Single substitutions in a minibinder against a DUF6036 domain-containing protein

The binder covers a surface made of helical side chains, an adjoining loop and a short strand of the target, a DUF6036 domain-containing protein from candidate-phyla bacteria. The binder has 82 residues and four helices, the third of which supplies most of the contacts. All structures are models, and each effect on binding comes from a computed interface score rather than an experiment.

Target sequence: MNMFVKIFKVFNDAKVKYLVIGGVAVNLHGYPRFTGDLDVLLFLNKENLSRVDVVMKKLGYSERLPVSIMNLSDGEQVKKWVKEKNFKAFTFNPPEHELLQIDIVIEESLKFEQFYGKKLMKEFSGVKIPVVSLGDLIQMKKKTGRSKDEDDLQVLKHLSQL

Starting binder: SNEELKRKVKEDSKEFLKKLKKEAPNLSKEELEEKLVKFFEEIGEKYNMRPEAFNLALGYIMAIKENPTEENFDKLIKIAEQ

Co-folded model of the target and the binder:
């Protein structure tokens, strides 16, 4: 089973509240491009983060920083990390022989419910995947300003007009 | 190099999409998805680029499975040429 599908299935089975963003969201909206990472938003309450902690350990993933994912439940601390340390992503490193890195995008996760309320559900290999709306994905890409994000923006704007 | 491997994946993808376009009228949605998944799994192993190959598989499947018209195949083939 491909690691992407395995992660989505395990997240769904554990009832993790998550939202796919970034390059994989571009793929899920129907644009084939290389990316290599899985970027997600998480609902940052203790219950959801505890579910994530359990499933990531089951998958053999480990935090890149010597900090538990449970620390993301302190909203004031997270806001300080974003502001003072330019903390953009909480990263899980893959187990040996896996290549897929998983990033929790921090600042946008503070607004999880706003983005989640507009989600689309996509299906692949019998697995349902919550994906950021096309409009919100376009806005997220505008904020980054990277050249690959400009290419994605042109395609995504076209897709939004269909 | 990694850029050379990406180019080879795109070329293989283009040739596969041309073949799949001809077969698609006789395939169910599930069969079409299965063929795309199988092809890109083989490509991921061939070039040791499993995550990147899956990115392409996912994008192509989401673009074509629900509407596998010749027009949509032609758009995807054009993307693979770039």
């Amino acid at each position: 089973m491909n690691m992407f599908v395995k992660i989505f299935k395990v997240f769904n089975d554990a009832k993790v509240k998550y939202l796919v963003i970034g390059g994989v969201a571009v793929n899920l909206h129907g644009y084939p491009r290389f990316t290599g990472d899985l970027d997600v938003l998480l609902f940052l309450n203790k219950e959801n983060l505890s579910r994530v902690d359990v499933v990531m350990k089951k998958l053999g993933y480990s935090e890149r920083l010597p900090v538990s994912i449970m620390n993301l439940s302190d909203g004031e601390q997270v806001k300080k990390w974003v502001k003072e340390k330019n903390f953009k992503a909480f990263t899980f490193n893959p187990p040996e022989h896996e290549l897929l890195q998983i990033d929790i995008v921090i600042e946008e996760s503070l607004k999880f419910e706003q983005f989640y309320g507009k989600k689309l559900m996509k299906e692949f290999s019998g697995v349902k995947i919550p994906v950021v709306s096309l409009g919100d994905l376009i806005q997220m890409k505008k904020k980054t300003g990277r050249s690959k994000d400009e290419d994605d923006l042109q395609v995504l704007k076209h897709l939004s007009q269909l | 190099s990694n850029e050379e491997l990406k180019r080879k994946v795109k070329e293989d993808s283009k040739e596969f999409l041309k073949k799949l376009k001809k077969e698609a009228p006789n395939l169910s949605k599930e069969e079409l998805e299965e063929k795309l998944v199988k092809f890109f799994e083989e490509i991921g192993e061939k070039y040791n680029m499993r995550p990147e190959a899956f990115n392409l598989a996912l994008g192509y499947i989401m673009a074509i499975k629900e509407n596998p018209t010749e027009e949509n195949f032609d758009k995807l083939i054009k993307i693979a040429e770039q």

Each step makes one change to the parent sequence, the best design up to that point, and is compared with it.

The first step, G59N, is predicted to be severely damaging. Gly59, in the binder's third helix, lies just within reach of target Asn27, Gly30, Tyr31 and Pro32. With asparagine there, the complex cannot be modelled reliably. The likely reading is that the helix approaches the target too closely here to leave room for such a side chain. Glycine stays.

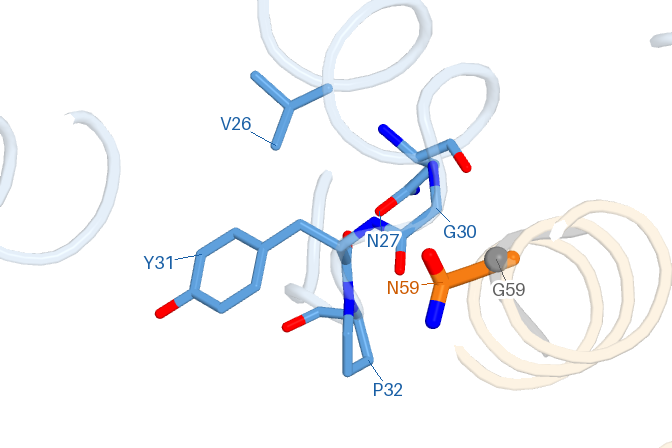
G59N beside target Asn27, Gly30, Tyr31 and Pro32, with the old side chain in gray, the new one in orange and target residues in blue. Only one of the repeated predictions is pictured each time, with dashes for its possible hydrogen bonds; a bond that most other predictions lack is treated as absent in the text.

At the next position along the helix, Y60F is predicted to bind more weakly. Both the old and the new ring rest against target Pro32, a pairing that generally suits aromatic residues. Only the hydroxyl is removed, so it appears to contribute something, although the contacts do not show what. The change is dropped.

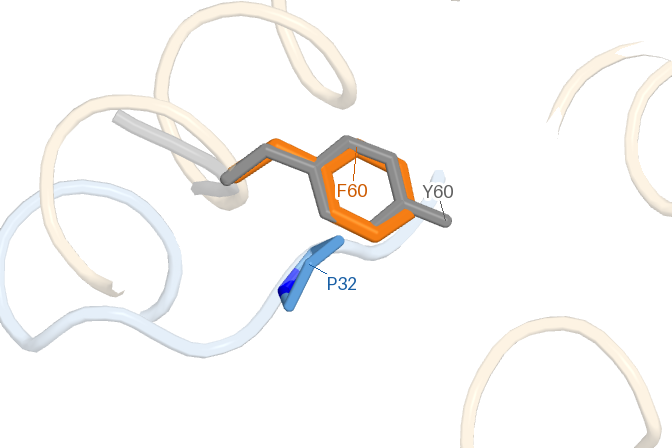
Y60F with target Pro32.

Y60L is far inferior by the score. Leucine still reaches target Pro32, and new contacts appear elsewhere, including one between binder Met49 and target Phe34, but they do not compensate. Taken together, the variants at position 60 suggest that a flat ring covers the proline better than a branched aliphatic group, and that the complete tyrosine does best. Tyr60 remains.

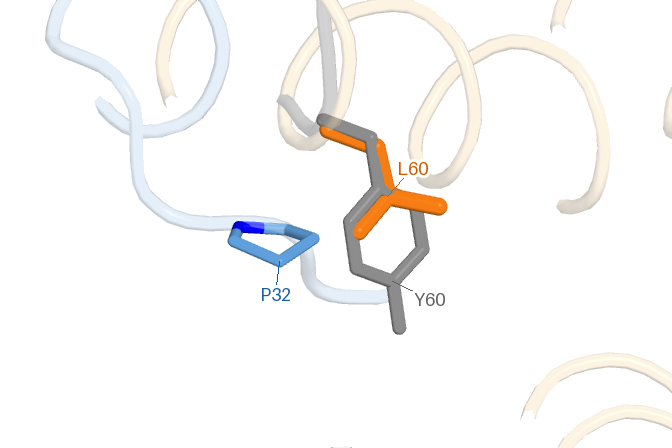
Y60L with target Pro32.

In the fourth helix, I79M is predicted to be tolerated. Methionine meets target Tyr31 and Pro32 just as isoleucine does, so either hydrophobic shape seems adequate. Added contacts elsewhere, such as a hydrogen bond from binder Lys65 to the backbone of target Glu123, bring no net benefit, and the parent sequence is unchanged.

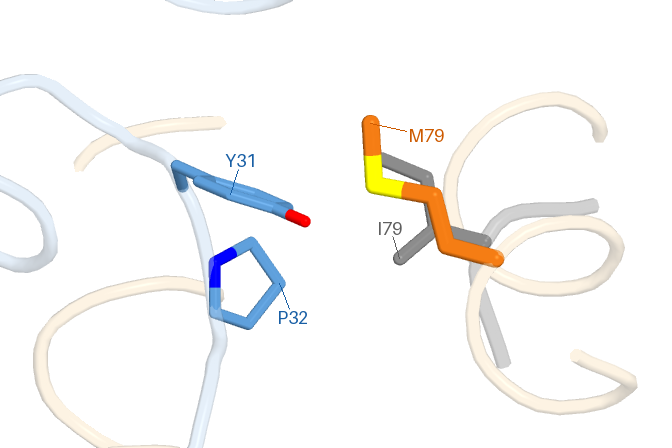
I79M with target Tyr31 and Pro32.

The N55I variant is predicted to bind more tightly. Asn55, in the binder's third helix, lies against target Phe34 and Thr35 and forms hydrogen bonds to the backbone of Thr35 and Gly36. Isoleucine gives up those bonds and keeps contact with Thr35, while reaching target Phe4, Val24 and Asn27. Nearby, binder Pro51 gains target Leu100, and binder Leu58 exchanges target Asn27 for Phe4. Burying a nonpolar side chain against Phe4 and Val24 is probably worth more than the lost hydrogen bonds, which must compete with water. N55I enters the parent sequence.

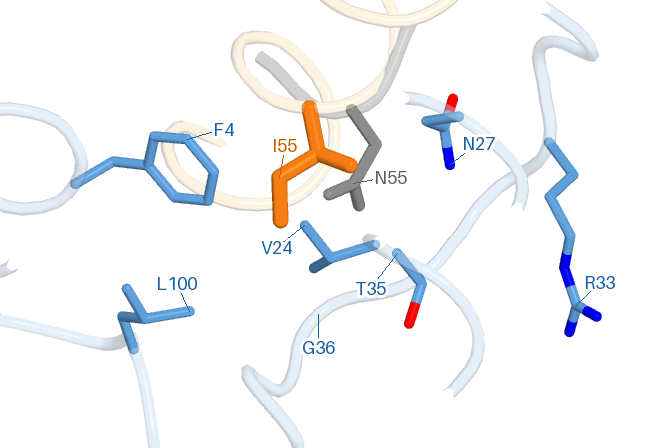
N55I among target Phe4, Val24, Asn27, Thr35 and Gly36.

M49L, in the loop before the third helix, leaves the score essentially level. In the current parent sequence Met49 touches target Phe34, and leucine preserves that nonpolar contact. Binder Glu52 gains target Thr35 while binder Lys10 loses Phe34. The similar side chains appear interchangeable, and the change is not adopted.

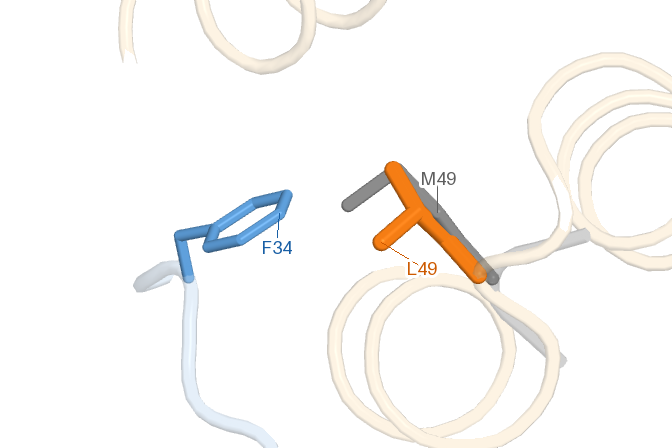
M49L with target Phe34.

With L58Y, the design is predicted to bind much more weakly. Leu58 of the third helix sits among target Phe4, Leu28 and Phe124. Tyrosine keeps Phe124 and reaches Ser125 but loses Phe4 and Leu28, and binder Val37 also parts from Phe124. The longer, rigid side chain with its polar tip probably cannot fit the hydrophobic recess that leucine occupies. Leucine is retained.

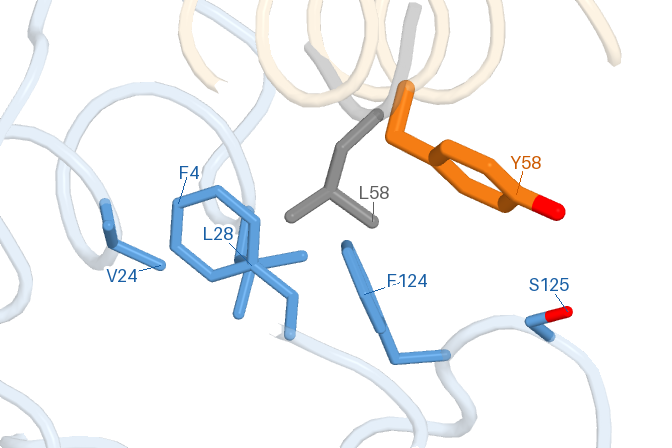
L58Y near target Phe4, Leu28, Phe124 and Ser125.

V37T is predicted to be tolerated. Val37, in the second helix, leans on target Phe124, whereas the similarly shaped but more polar threonine only grazes it. Other contacts shift as well, with binder Ile55 gaining target Leu100 and binder Arg50 losing a hydrogen bond to the backbone of target His97. The valine contact seems to be a minor one, and the parent sequence stands.

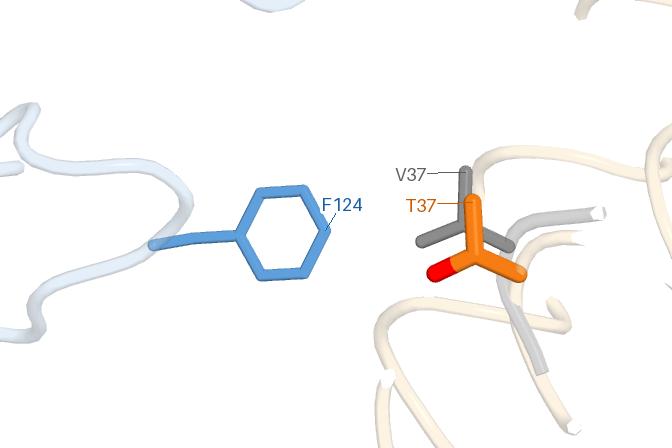
V37T with target Phe124.

A63Y is neither superior nor inferior by the score. Alanine and tyrosine both contact target Gly30 from the third helix, and binder Ile79 regains a contact with target Pro32 that it lost with N55I. The large ring finds no further partner, which suggests spare room with little to bind. Ala63 is kept.

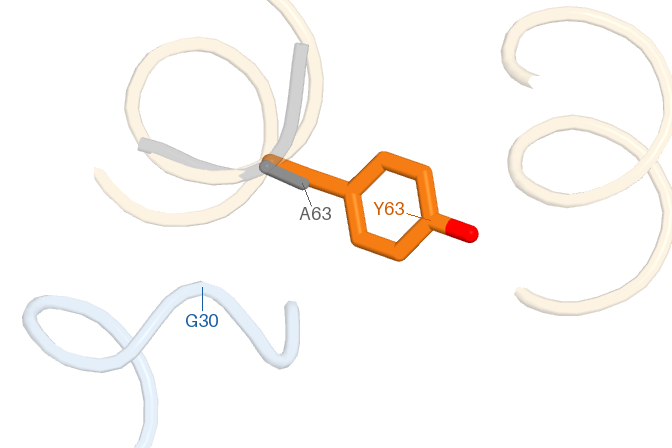
A63Y with target Gly30.

In the first helix, K6E has no appreciable predicted effect. Lysine and glutamate each lie against target Phe34, presumably through the methylene groups that both possess. The sign of the charge seems unimportant here, and the change is set aside.

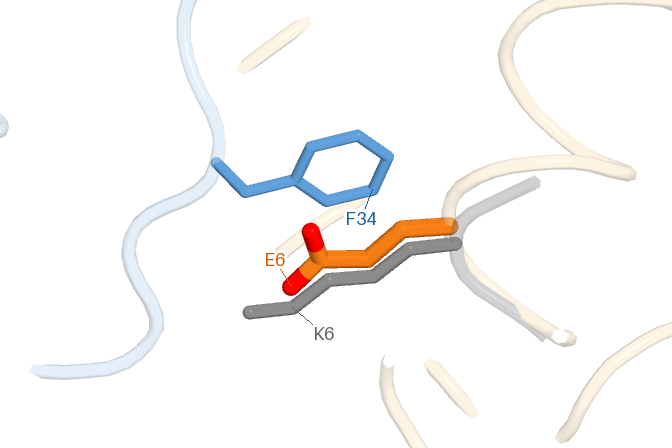
K6E with target Phe34.

E33A is also predicted to be tolerated. In this parent sequence, Glu33 of the second helix only brushes target Phe124 and Ser125. Alanine makes no persistent contact, and binder Val37 loses Phe124. These peripheral interactions appear to add little, and glutamate remains in place.

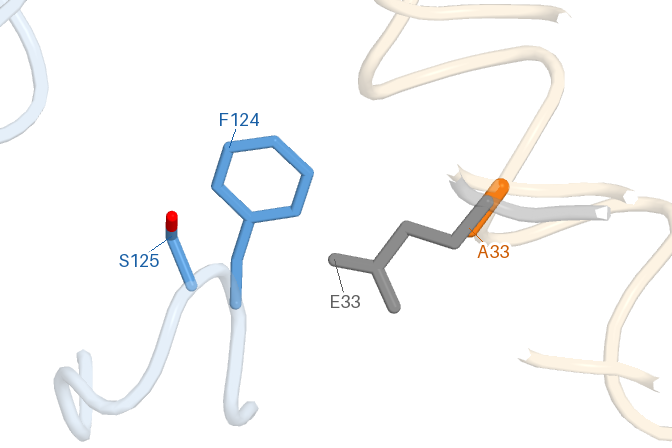
E33A near target Phe124 and Ser125.

For M62W, predicted binding is about the same. Met62 of the third helix spans target Leu28 and Phe124. Tryptophan keeps Leu28 but meets Lys122 instead of Phe124, and binder Ile61 loses Phe124 too. The added indole surface may simply offset what is given up. The change is not carried forward.

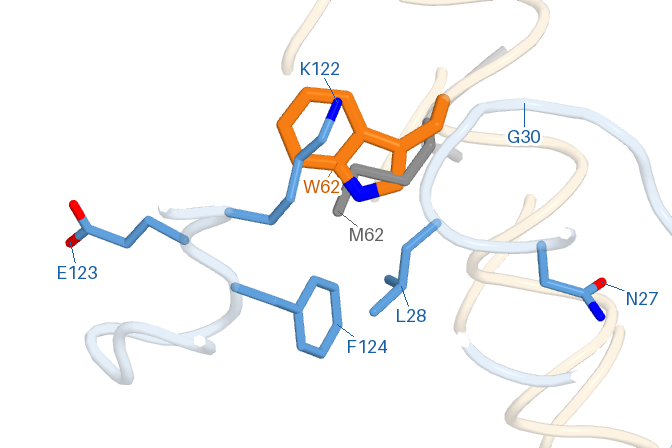
M62W near target Leu28, Lys122 and Phe124.

M49E is superior by the score. The loop residue leaves target Phe34 and, as glutamate, forms a hydrogen bond with target Asn2. The first helix also meets Phe34 differently, with binder Asn2 and Leu5 taking over from Val9 and Lys10. Binder Val37 gains target Ser125, and binder Arg50 loses its bond to target His97. Since leucine at position 49 makes no difference, the benefit plausibly comes from the new polar pairing, the accompanying shift in pose, or both. M49E joins N55I in the parent sequence.

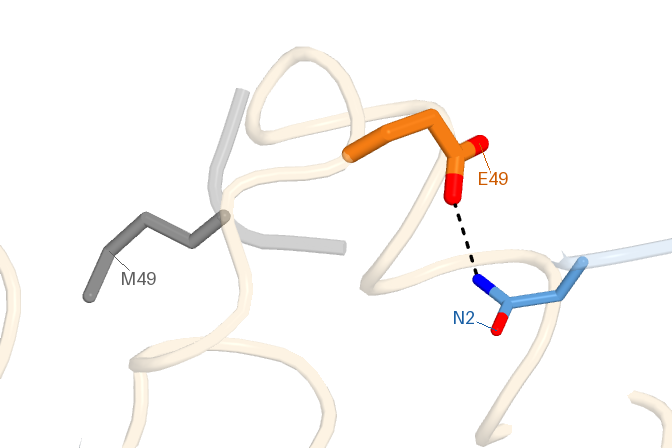
M49E with target Asn2, the previous binder superimposed on the new pose.

On this background, K6V is predicted to be neutral. Valine maintains the contact with target Phe34, though binder Leu5 and Leu56 lose theirs, and binder Ile55 picks up target Phe4, a contact absent from the current parent sequence. As with K6E, position 6 seems to need only some aliphatic surface against the ring. Lysine stays.

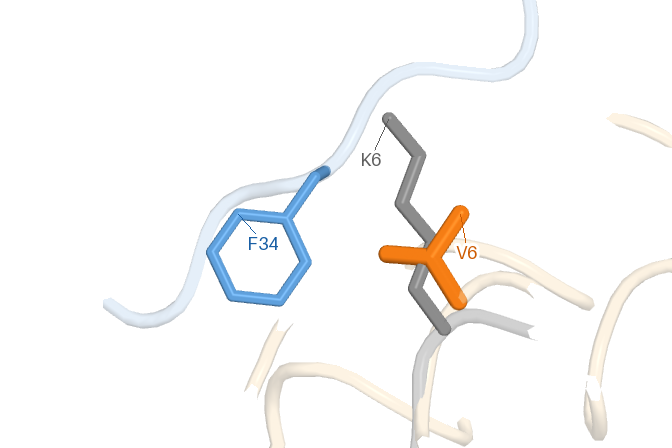
K6V with target Phe34.

Shortening a third-helix side chain with I61V is predicted to be tolerated. Valine still reaches target Phe124, so the extra carbon of isoleucine appears dispensable. Binder Glu33 loses the hydrogen bond that it makes to the backbone of target Ser125 in this parent sequence, without evident cost. Ile61 is retained.

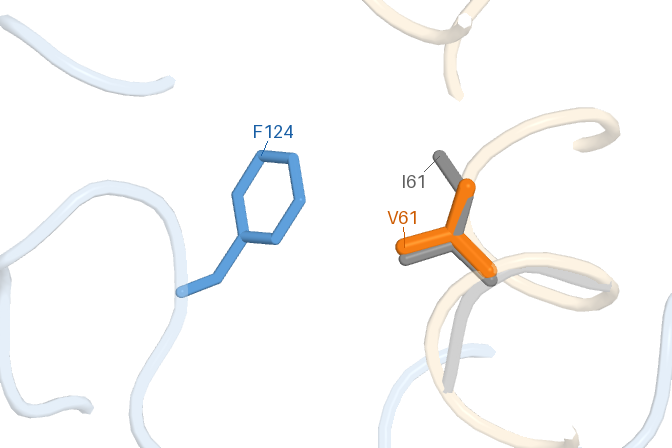
I61V with target Phe124.

E33L scores about as well as the parent sequence. Leucine cannot form the hydrogen bond to the backbone of target Ser125 and finds no stable contact in its place. Together with E33A, this suggests that position 33 contributes little to the interface. The change is not kept.

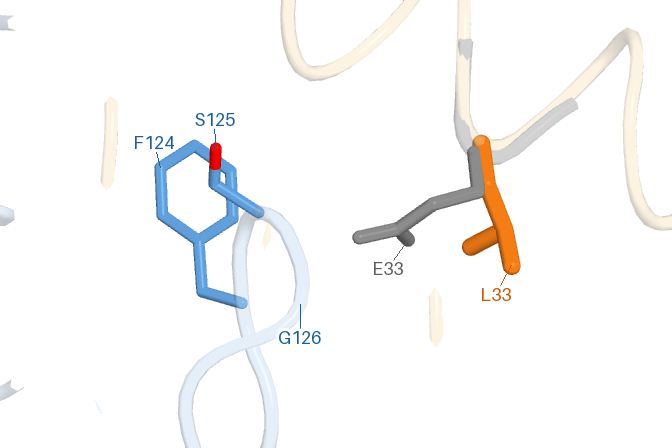
E33L near target Phe124, Ser125 and Gly126.

The best design overall is M49E/N55I. It is predicted to bind much more tightly than the starting binder, and its interface is modelled with confidence.

Final binder: SNEELKRKVKEDSKEFLKKLKKEAPNLSKEELEEKLVKFFEEIGEKYNERPEAFILALGYIMAIKENPTEENFDKLIKIAEQ

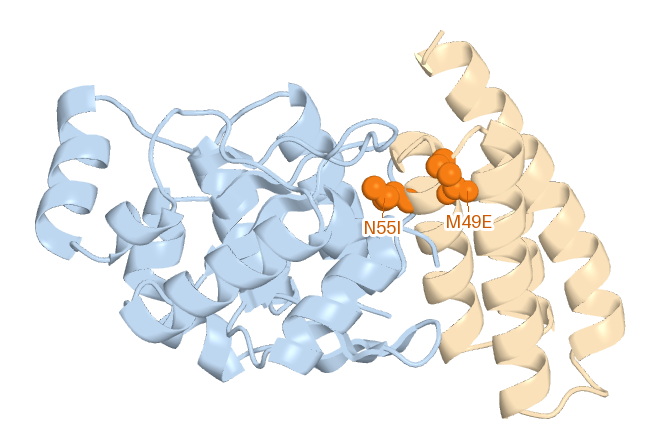
The final complex, with the target in pale blue, the binder in pale orange and the side chains changed by M49E/N55I as orange spheres.

The predictions favor a binder whose third helix lies close to the target and fills its hydrophobic patch with moderately sized aliphatic side chains. These are isoleucine at position 55, toward target Val24 and Asn27, and leucine at position 58, among target Phe4, Leu28 and Phe124. They also favor glycine at position 59, tyrosine at position 60 against target Pro32, and glutamate at loop position 49 within hydrogen-bonding reach of target Asn2. Binder Pro51, Phe54 and Leu56 contact the target in both the starting and final models, but their preferences are untested.

Positions 6, 33, 37, 61, 62, 63 and 79 accept the alternatives tried without a predicted gain. The changes to avoid, by the score, are adding a side chain such as asparagine at position 59, placing a bulky tyrosine at position 58, and removing the hydroxyl or, worse, the ring of Tyr60.